Engineer: The binder covers a largely helical surface of the phage gp6-like head-tail connector protein, where hydrophobic side chains and a run of prolines lie among charged residues. It is an antibody Fv, numbered sequentially along each chain.

Target: MSYIDLKTAKKHLIIEDDFTDDDEYIAMLIEVAEKTVSEEICEDLKDLEDEGGKIPPPLLYAICLQIGDYYAHRETINFGPSMNLIPVYKRLIGLYRNYSK

Starting design: VH: EVQLVQSGAEVKKPGSSVKVSCKASGYNFSRLAISWVRQAPGQGLEWMGEIAILFDTTYYAQKFQGRVTITADESTSTAYMELSSLRSEDTAVYYCAREDEFVDAAEYWGQGTLVTVSS VL: NFMLTQPHSVSESPGKTVTISCTRSSGSIGDGYVQWYQQRPGSAPTTVIYRDDERPSGVPDRFSGSIDSSSNSASLTISGLKTEDEADYYCQSIDIRKYYIVFGGGTKLTVL

Co-folded model of the target and the binder:
């Protein structure tokens, strides 16, 4: 159902495969981050899929960066774009915005 | 701190292949994609493709589909671009590049690798 | 796939203003943000404009970018031209439906 699987998310978070304490939480963060990125670019991610059902790498990396931010700030989480996201996040999603300034 | 160091210049005959390496240091190698761009002498920039290392996925410009292979070795933090069936118009400087995470709209570029295809 | 078309060369005198166009052949110029790169001889390219009209830190405010939906184009404008601005300039955008990067053919700016 999601574009980022749990194993890939844990690799991004530098969490060992056999450490499963946060697996359910990370799975929820994947869903939230995918929706957050979709809303920020004003596109349904399904509309950006290739023939194999994959979305472009900048969006995949943006989703992972969003997961990392949510995971790092889990006590004060705000399910939307984070003020602490690093500058490369805005460049990655900026490639795909389809509205005029 | 972040560096992309490429392999040295090569002289190749038409019909052969070349494999250019790009060793990354100063960051977590899989954290961002590595792109490959070439520039023929006196010509413009031409995107060849990229590897999304974390996702083990490659993307190629249609012009190079079937002739280019981009790979990465996480154990050595090295990306590779291999171009086969070389012809004289493939003479160019080949660059690897990666986005800067922390400086707005900045990139890291390798030093470039000149590949000369001559008979 | 789309192409980005730039004039091959432009020239202008120091202190004057130059505009370099970048026309998209199919789809809308507004479908994705446009970047502009400067490349001096023997050097790797550097970004001078991204997200259509934003300047990275360290880029002088005499560099500006814009888009024009009616002509389906982007423009890089350099005011107060200096001899150090003599370089090749490339626009760049992305095909948002099929992932790939498109560079314009490049424009050689001569400052006479």
């Amino acid at each position: 159902m999601s574009y980022i699987d749990l194993k890939t998310a844990k690799k991004h978070l530098i969490i060992e495969d056999d450490f499963t304490d946060d697996d359910e939480y990370i799975a929820m963060l994947i869903e939230v981050a995918e929706k957050t990125v979709s809303e920020e670019i004003c596109e349904d991610l399904k509309d950006l899929e290739d023939e194999g059902g994959k979305i472009p790498p900048p969006l995949l990396y943006a989703i992972c960066l969003q997961i990392g931010d949510y995971y790092a700030h889990r006590e004060t989480i705000n399910f939307g774009p984070s003020m602490n996201l690093i500058p490369v996040y805005k460049r990655l999603i900026g490639l795909y915005r389809n509205y005029s300034k | 701190e972040v560096q992309l160091v490429q392999s040295g210049a090569e002289v190749k005959k038409p019909g052969s292949s070349v494999k250019v390496s790009c060793k990354a240091s100063g960051y977590n190698f899989s954290r961002l994609a590595i792109s490959w761009v070439r520039q023929a002498p006196g010509q413009g920039l031409e995107w060849m493709g990229e590897i999304a290392i974390l996702f083990d996925t490659t993307y190629y410009a249609q012009k190079f589909q079937g002739r280019v292979t981009i790979t990465a070795d996480e154990s050595t933090s090295t990306a590779y671009m291999e171009l086969s069936s070389l012809r004289s118009e493939d003479t160019a400087v080949y660059y690897c590049a990666r986005e800067d995470e922390f400086v707005d709209a900045a990139e890291y570029w390798g030093q470039g690798t000149l590949v000369t295809v001559s008979s | 796939n789309f192409m980005l078309t730039q004039p091959h060369s432009v020239s202008e005198s120091p202190g004057k203003t130059v505009t370099i166009s970048c026309t998209r052949s199919s789809g809308s110029i507004g479908d994705g943000y446009v970047q502009w790169y400067q490349q001096r001889p023997g050097s790797a390219p550097t970004t001078v404009i991204y997200r259509d009209d934003e300047r990275p830190s360290g880029v002088p405010d005499r560099f500006s970018g814009s888009i024009d939906s009616s002509s389906n184009s982007a423009s890089l404008t350099i005011s107060g031209l200096k001899t150090e601005d003599e370089a090749d300039y490339y626009c760049q955008s992305i095909d948002i439906r099929k992932y790939y990067i498109v560079f314009g053919g490049g424009t050689k700016l001569t400052v006479l």

Analyst: The structures and binding effects are all computed, and would need confirming by experiment. I label binder residues heavy or light; the others belong to the target.

Engineer: Could heavy R31K boost binding?

Analyst: No, predicted binding stays level. In CDR-H1, arginine only grazes target H12, Y61, L65 and I86. Lysine keeps the charge and still brushes Y61 and L65, which may be why little changes. The starting design remains the current lead.

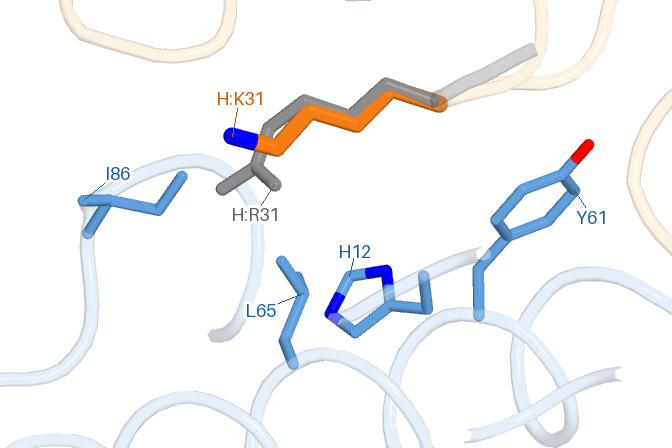
Heavy R31K beside target H12, Y61, L65 and I86, with the old side chain gray, the new orange and target residues blue. Only one of the repeated predictions is pictured each time, with dashes for its possible hydrogen bonds; only those that persist from model to model count as bonds in the text.

Engineer: Does heavy F55T outperform the current lead?

Analyst: No, it is predicted to underperform badly. The CDR-H2 phenylalanine nestles among target I4, T8, L60, Y61 and C64. The variant cannot be placed reliably, but threonine is probably too small and polar to fill that mostly hydrophobic patch.

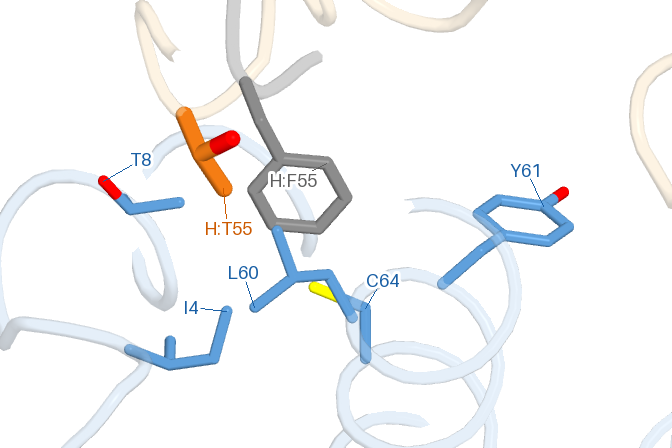
Heavy F55T with target I4, T8, L60, Y61 and C64.

Engineer: Does heavy A33S bind less well?

Analyst: No, it is expected to bind better, and is carried forward. This CDR-H1 alanine grazes target Y61, while serine adds a small hydroxyl and also brushes P57. The benefit may be indirect: heavy L32 gains packing on target L92, light R51 on G94, and light T47 hydrogen-bonds to R91.

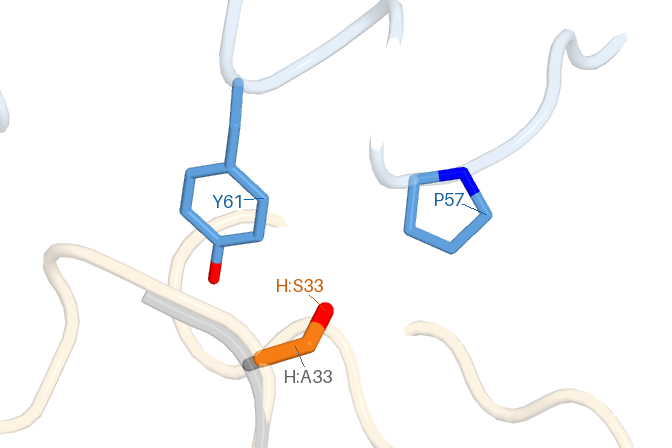
Heavy A33S near target P57 and Y61.

Engineer: Would heavy E50A + heavy T57V + heavy D100M count as affinity-maturing?

Analyst: No, predicted affinity stays flat. In CDR-H2, alanine gives up glutamate's contact with target P57, while valine rests against K54, which threonine only skimmed. In CDR-H3, methionine loses aspartate's faint touch on V88. The pose shifts, and gains may offset losses.

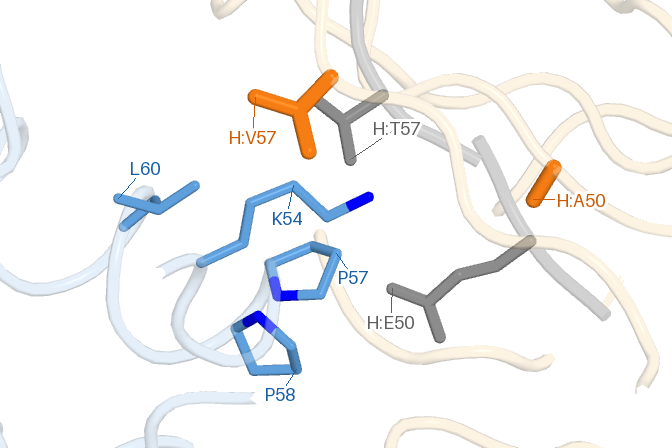
Heavy T57V and heavy E50A with target K54, P57, P58 and L60.

Engineer: Where does light R97H fall: stronger, weaker or unchanged?

Analyst: Weaker, by prediction. This CDR-L3 arginine forms a salt bridge with target E43, despite the positive K101 nearby. Histidine, shorter and mostly neutral, merely brushes D47 and L48, so the lost bridge is the likely cost.

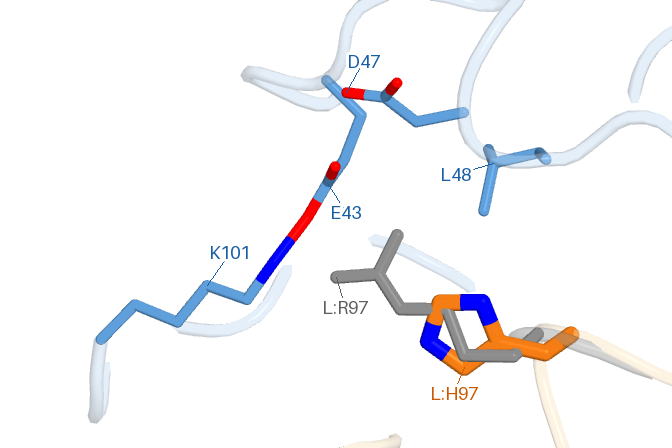
Light R97H with target E43, D47, L48 and K101.

Engineer: Would you estimate that light I94L improves, impairs or maintains binding?

Analyst: It is expected to maintain it. The CDR-L3 isoleucine lies against target L95 and Y96, whereas leucine makes no lasting contact, suggesting that this packing is dispensable.

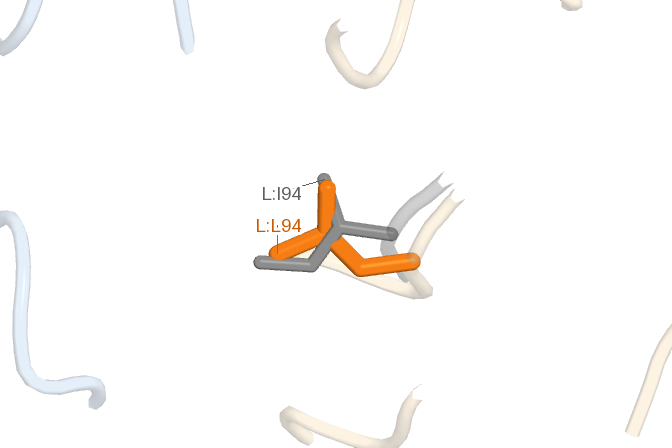
Light I94L, with the old binder laid onto the new pose.

Engineer: Could light Y99H strengthen binding?

Analyst: No, predicted binding drops sharply. The CDR-L3 tyrosine covers target P56, P57 and P58, and aromatic faces suit proline rings. The smaller, more polar histidine may cover them poorly, though it yields no dependable pose to inspect.

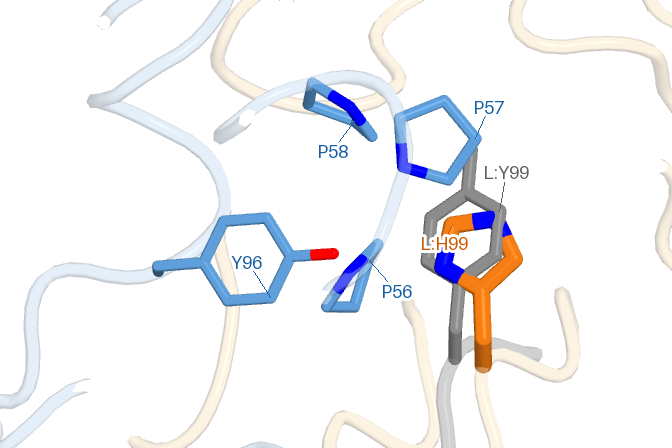
Light Y99H laid onto the earlier pose, with target P56, P57, P58 and Y96.

Engineer: Does heavy S33A + heavy F55T + light I96L beat the current lead?

Analyst: No, it is predicted to fall far short. In a shifted pose, alanine hydrogen-bonds through its backbone to target Y61, and the CDR-L3 leucine adds L95 to isoleucine's Y96 contact. Threonine keeps only T8 and L60 of phenylalanine's patch. Heavy F55T is the main suspect, given its result alone, but the helpful serine is gone too.

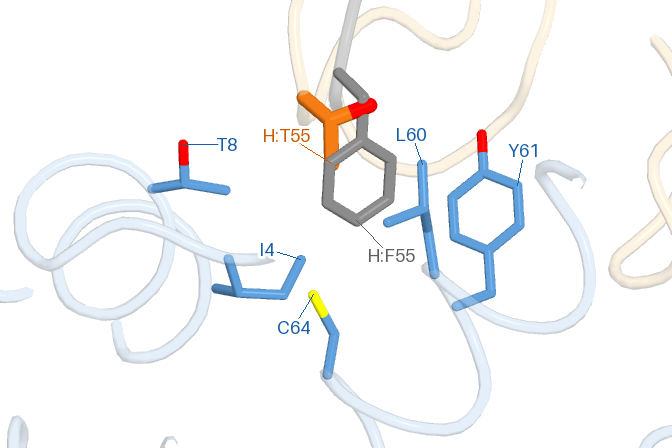
Heavy F55T amid target I4, T8, L60, Y61 and C64.

Engineer: Does heavy S33W + light R51Q + light I94F bind less well?

Analyst: Yes, as modelled. Tryptophan presses on target P57, P58 and Y61, where serine hardly reached. The CDR-L2 glutamine trades arginine's K90 and G94 contacts for a hydrogen bond to R91, and phenylalanine keeps L95 but loses Y96. The binder shifts, and no single edit can be blamed.

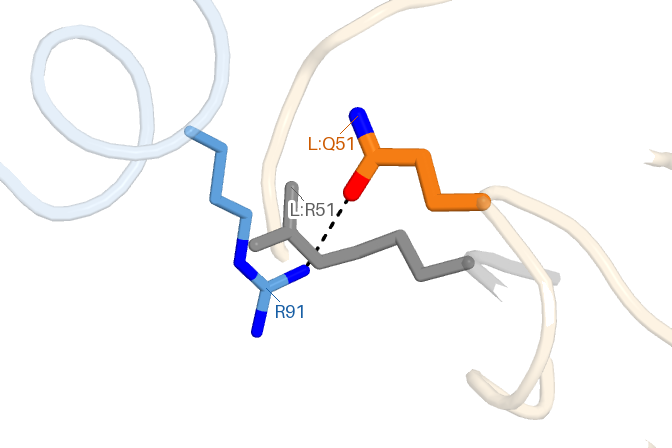
Light R51Q near target R91, with the old binder laid onto the new pose.

Engineer: Would light D31N + light R51Q + light Y99V mature affinity?

Analyst: No, computed affinity erodes severely, and the variant's placement is uncertain. The CDR-L1 aspartate only skimmed target R97 and N98, the arginine met K90 and G94, and the tyrosine covered the prolines. Losing that ring is a plausible cause, as with histidine, but this round doesn't isolate it.

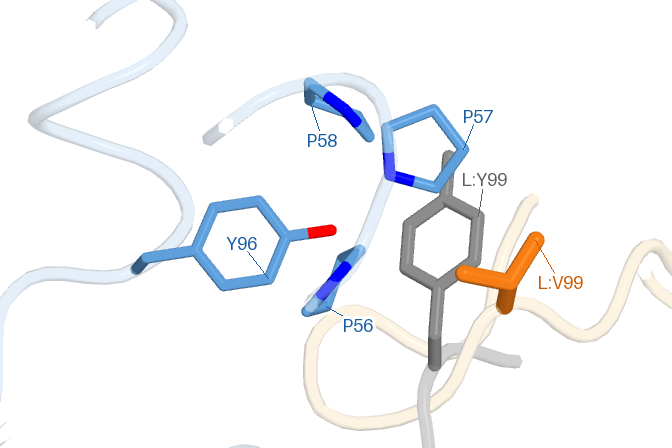
Light Y99V with target P56, P57, P58 and Y96.

Engineer: Is heavy S33Y a stronger binder, a weaker one or no different?

Analyst: A weaker one, the predictions say. Unlike serine, tyrosine packs against target P57 and Y61 and hydrogen-bonds to the P57 backbone. However, the binder moves, so heavy S30 loses its bond to Y61 and heavy L32 leaves V88 and L92. With the tryptophan round, this hints that bulk fits poorly here.

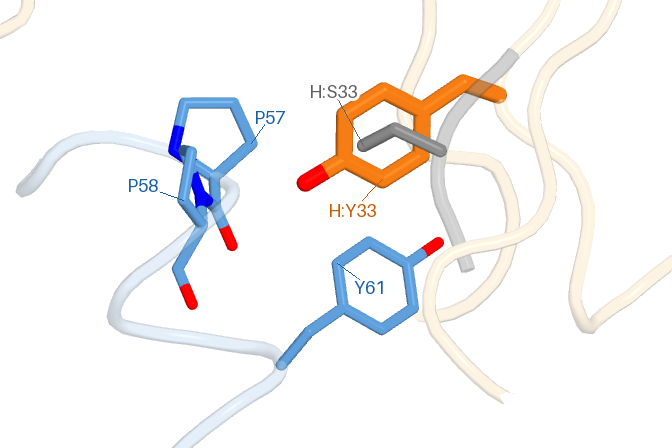
Heavy S33Y with target P57, P58 and Y61.

Engineer: What is your estimate for heavy L32A?

Analyst: Predicted binding is maintained. The CDR-H1 leucine sits on target V88 and L92, while alanine just grazes Y61. The pose adjusts and heavy Y59 gains contact with K54, perhaps compensating.

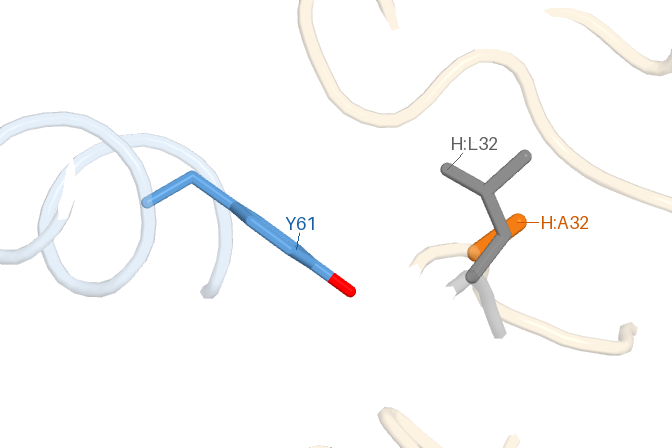
Heavy L32A near target Y61, with the old binder laid onto the new pose.

Engineer: Could heavy E99I boost binding?

Analyst: Yes, it is predicted to, and it joins heavy A33S in the current lead. The CDR-H3 glutamate lay against target V88 and R91, yet isoleucine has no persistent target contact. The binder resettles, with heavy R31 gaining hydrogen bonds to H12 and Y61 while heavy S30 and heavy L32 lose contacts. That exchange doesn't clearly explain the gain.

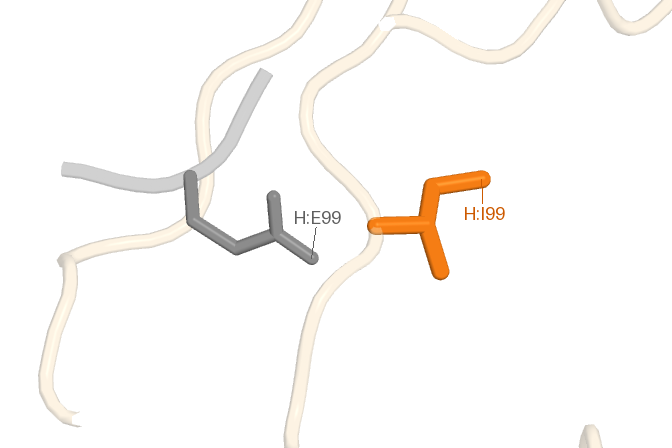
Heavy E99I, with the old binder laid onto the new pose.

Engineer: Does light I96A outperform this lead?

Analyst: No, it is expected to underperform by a wide margin. Isoleucine packs against target L95 and Y96. Alanine keeps the backbone hydrogen bond and contact with Y96 but loses L95, suggesting that hydrophobic bulk matters here.

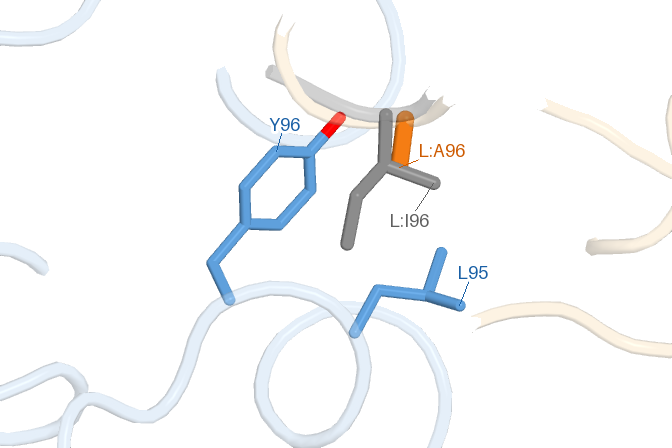
Light I96A with target L95 and Y96.

Engineer: Does heavy L54G + heavy Y59N + light Y33R bind less well?

Analyst: Yes, far less well by prediction, with no trustworthy pose. Previously, heavy L54 rested on target K11, heavy Y59 on K54 and P57 with a hydrogen bond to the I55 backbone, and light Y33, in CDR-L1, on R91 and L95. Shrinking the CDR-H2 side chains could hurt, as could putting a positive charge near R91; the effects can't be separated.

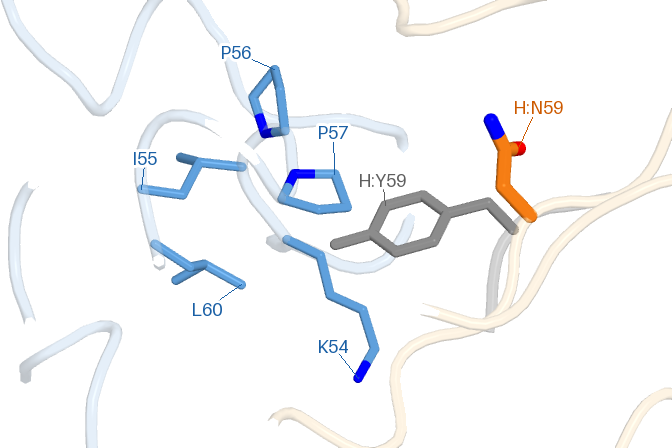
Heavy Y59N with target K54, I55, P56, P57 and L60.

Engineer: Would heavy E101Y + heavy V103T + light I101V be affinity-maturing?

Analyst: Yes, predicted affinity rises, and all three are kept. In CDR-H3, glutamate had no stable contact, whereas tyrosine packs against target P57, P58 and Y61, and threonine loosens valine's hold on V88. Light position 101, in CDR-L3, makes no lasting contact either way. Heavy F102 also gains H12. The new ring is an appealing explanation, but it isn't tried alone.

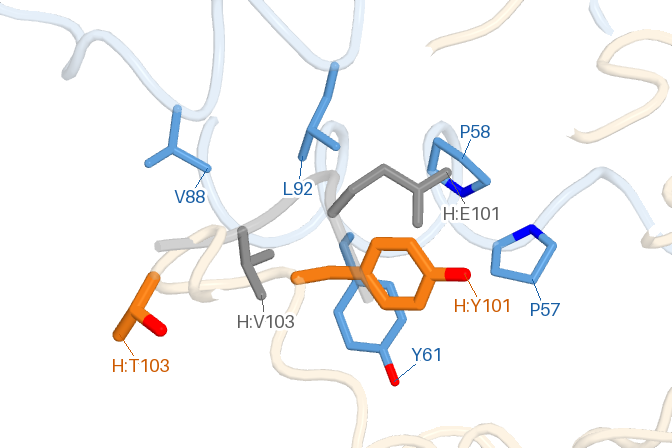
Heavy E101Y and heavy V103T near target P57, P58, Y61, V88 and L92, with the old binder laid onto the new pose.

Engineer: Which design comes out best?

Analyst: The one carrying heavy A33S + heavy E99I + heavy E101Y + heavy V103T + light I101V. It is predicted to bind far better than the start, with a confidently modelled interface.

Final design: VH: EVQLVQSGAEVKKPGSSVKVSCKASGYNFSRLSISWVRQAPGQGLEWMGEIAILFDTTYYAQKFQGRVTITADESTSTAYMELSSLRSEDTAVYYCARIDYFTDAAEYWGQGTLVTVSS VL: NFMLTQPHSVSESPGKTVTISCTRSSGSIGDGYVQWYQQRPGSAPTTVIYRDDERPSGVPDRFSGSIDSSSNSASLTISGLKTEDEADYYCQSIDIRKYYVVFGGGTKLTVL

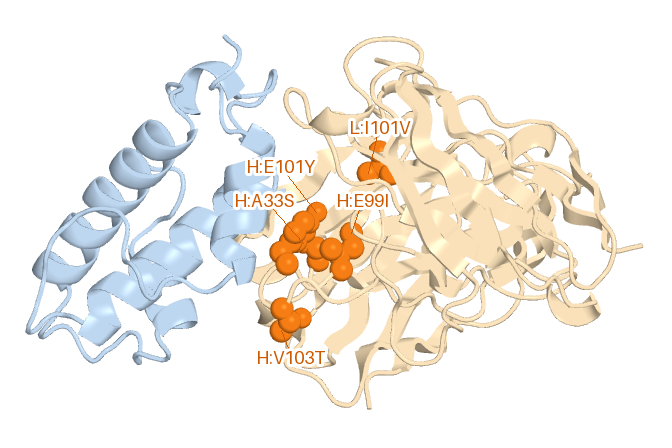
The final complex, with the target pale blue, the binder pale orange and side chains that differ from the start as orange spheres.

Engineer: So what does this target want from a binder?

Analyst: The predictions favor aromatic rings on its hydrophobic patches, most clearly heavy F55 beside target L60, Y61 and C64, and light Y99 on the prolines. Heavy Y59, heavy Y101 and heavy F102 extend that cover, though their separate contributions are unknown. Also favored are a sizeable hydrophobic side chain at light 96, by target Y96, and arginine at light 97 to reach E43. Serine suits heavy 33, and isoleucine does better than glutamate at heavy 99, possibly by changing how the binder sits.

Heavy 31, heavy 32 and light 94 tolerate the edits tried. The predictions argue against shrinking heavy F55, light Y99 or light I96, giving up the salt bridge to target E43, or crowding heavy 33 with a large ring, even when it adds contacts.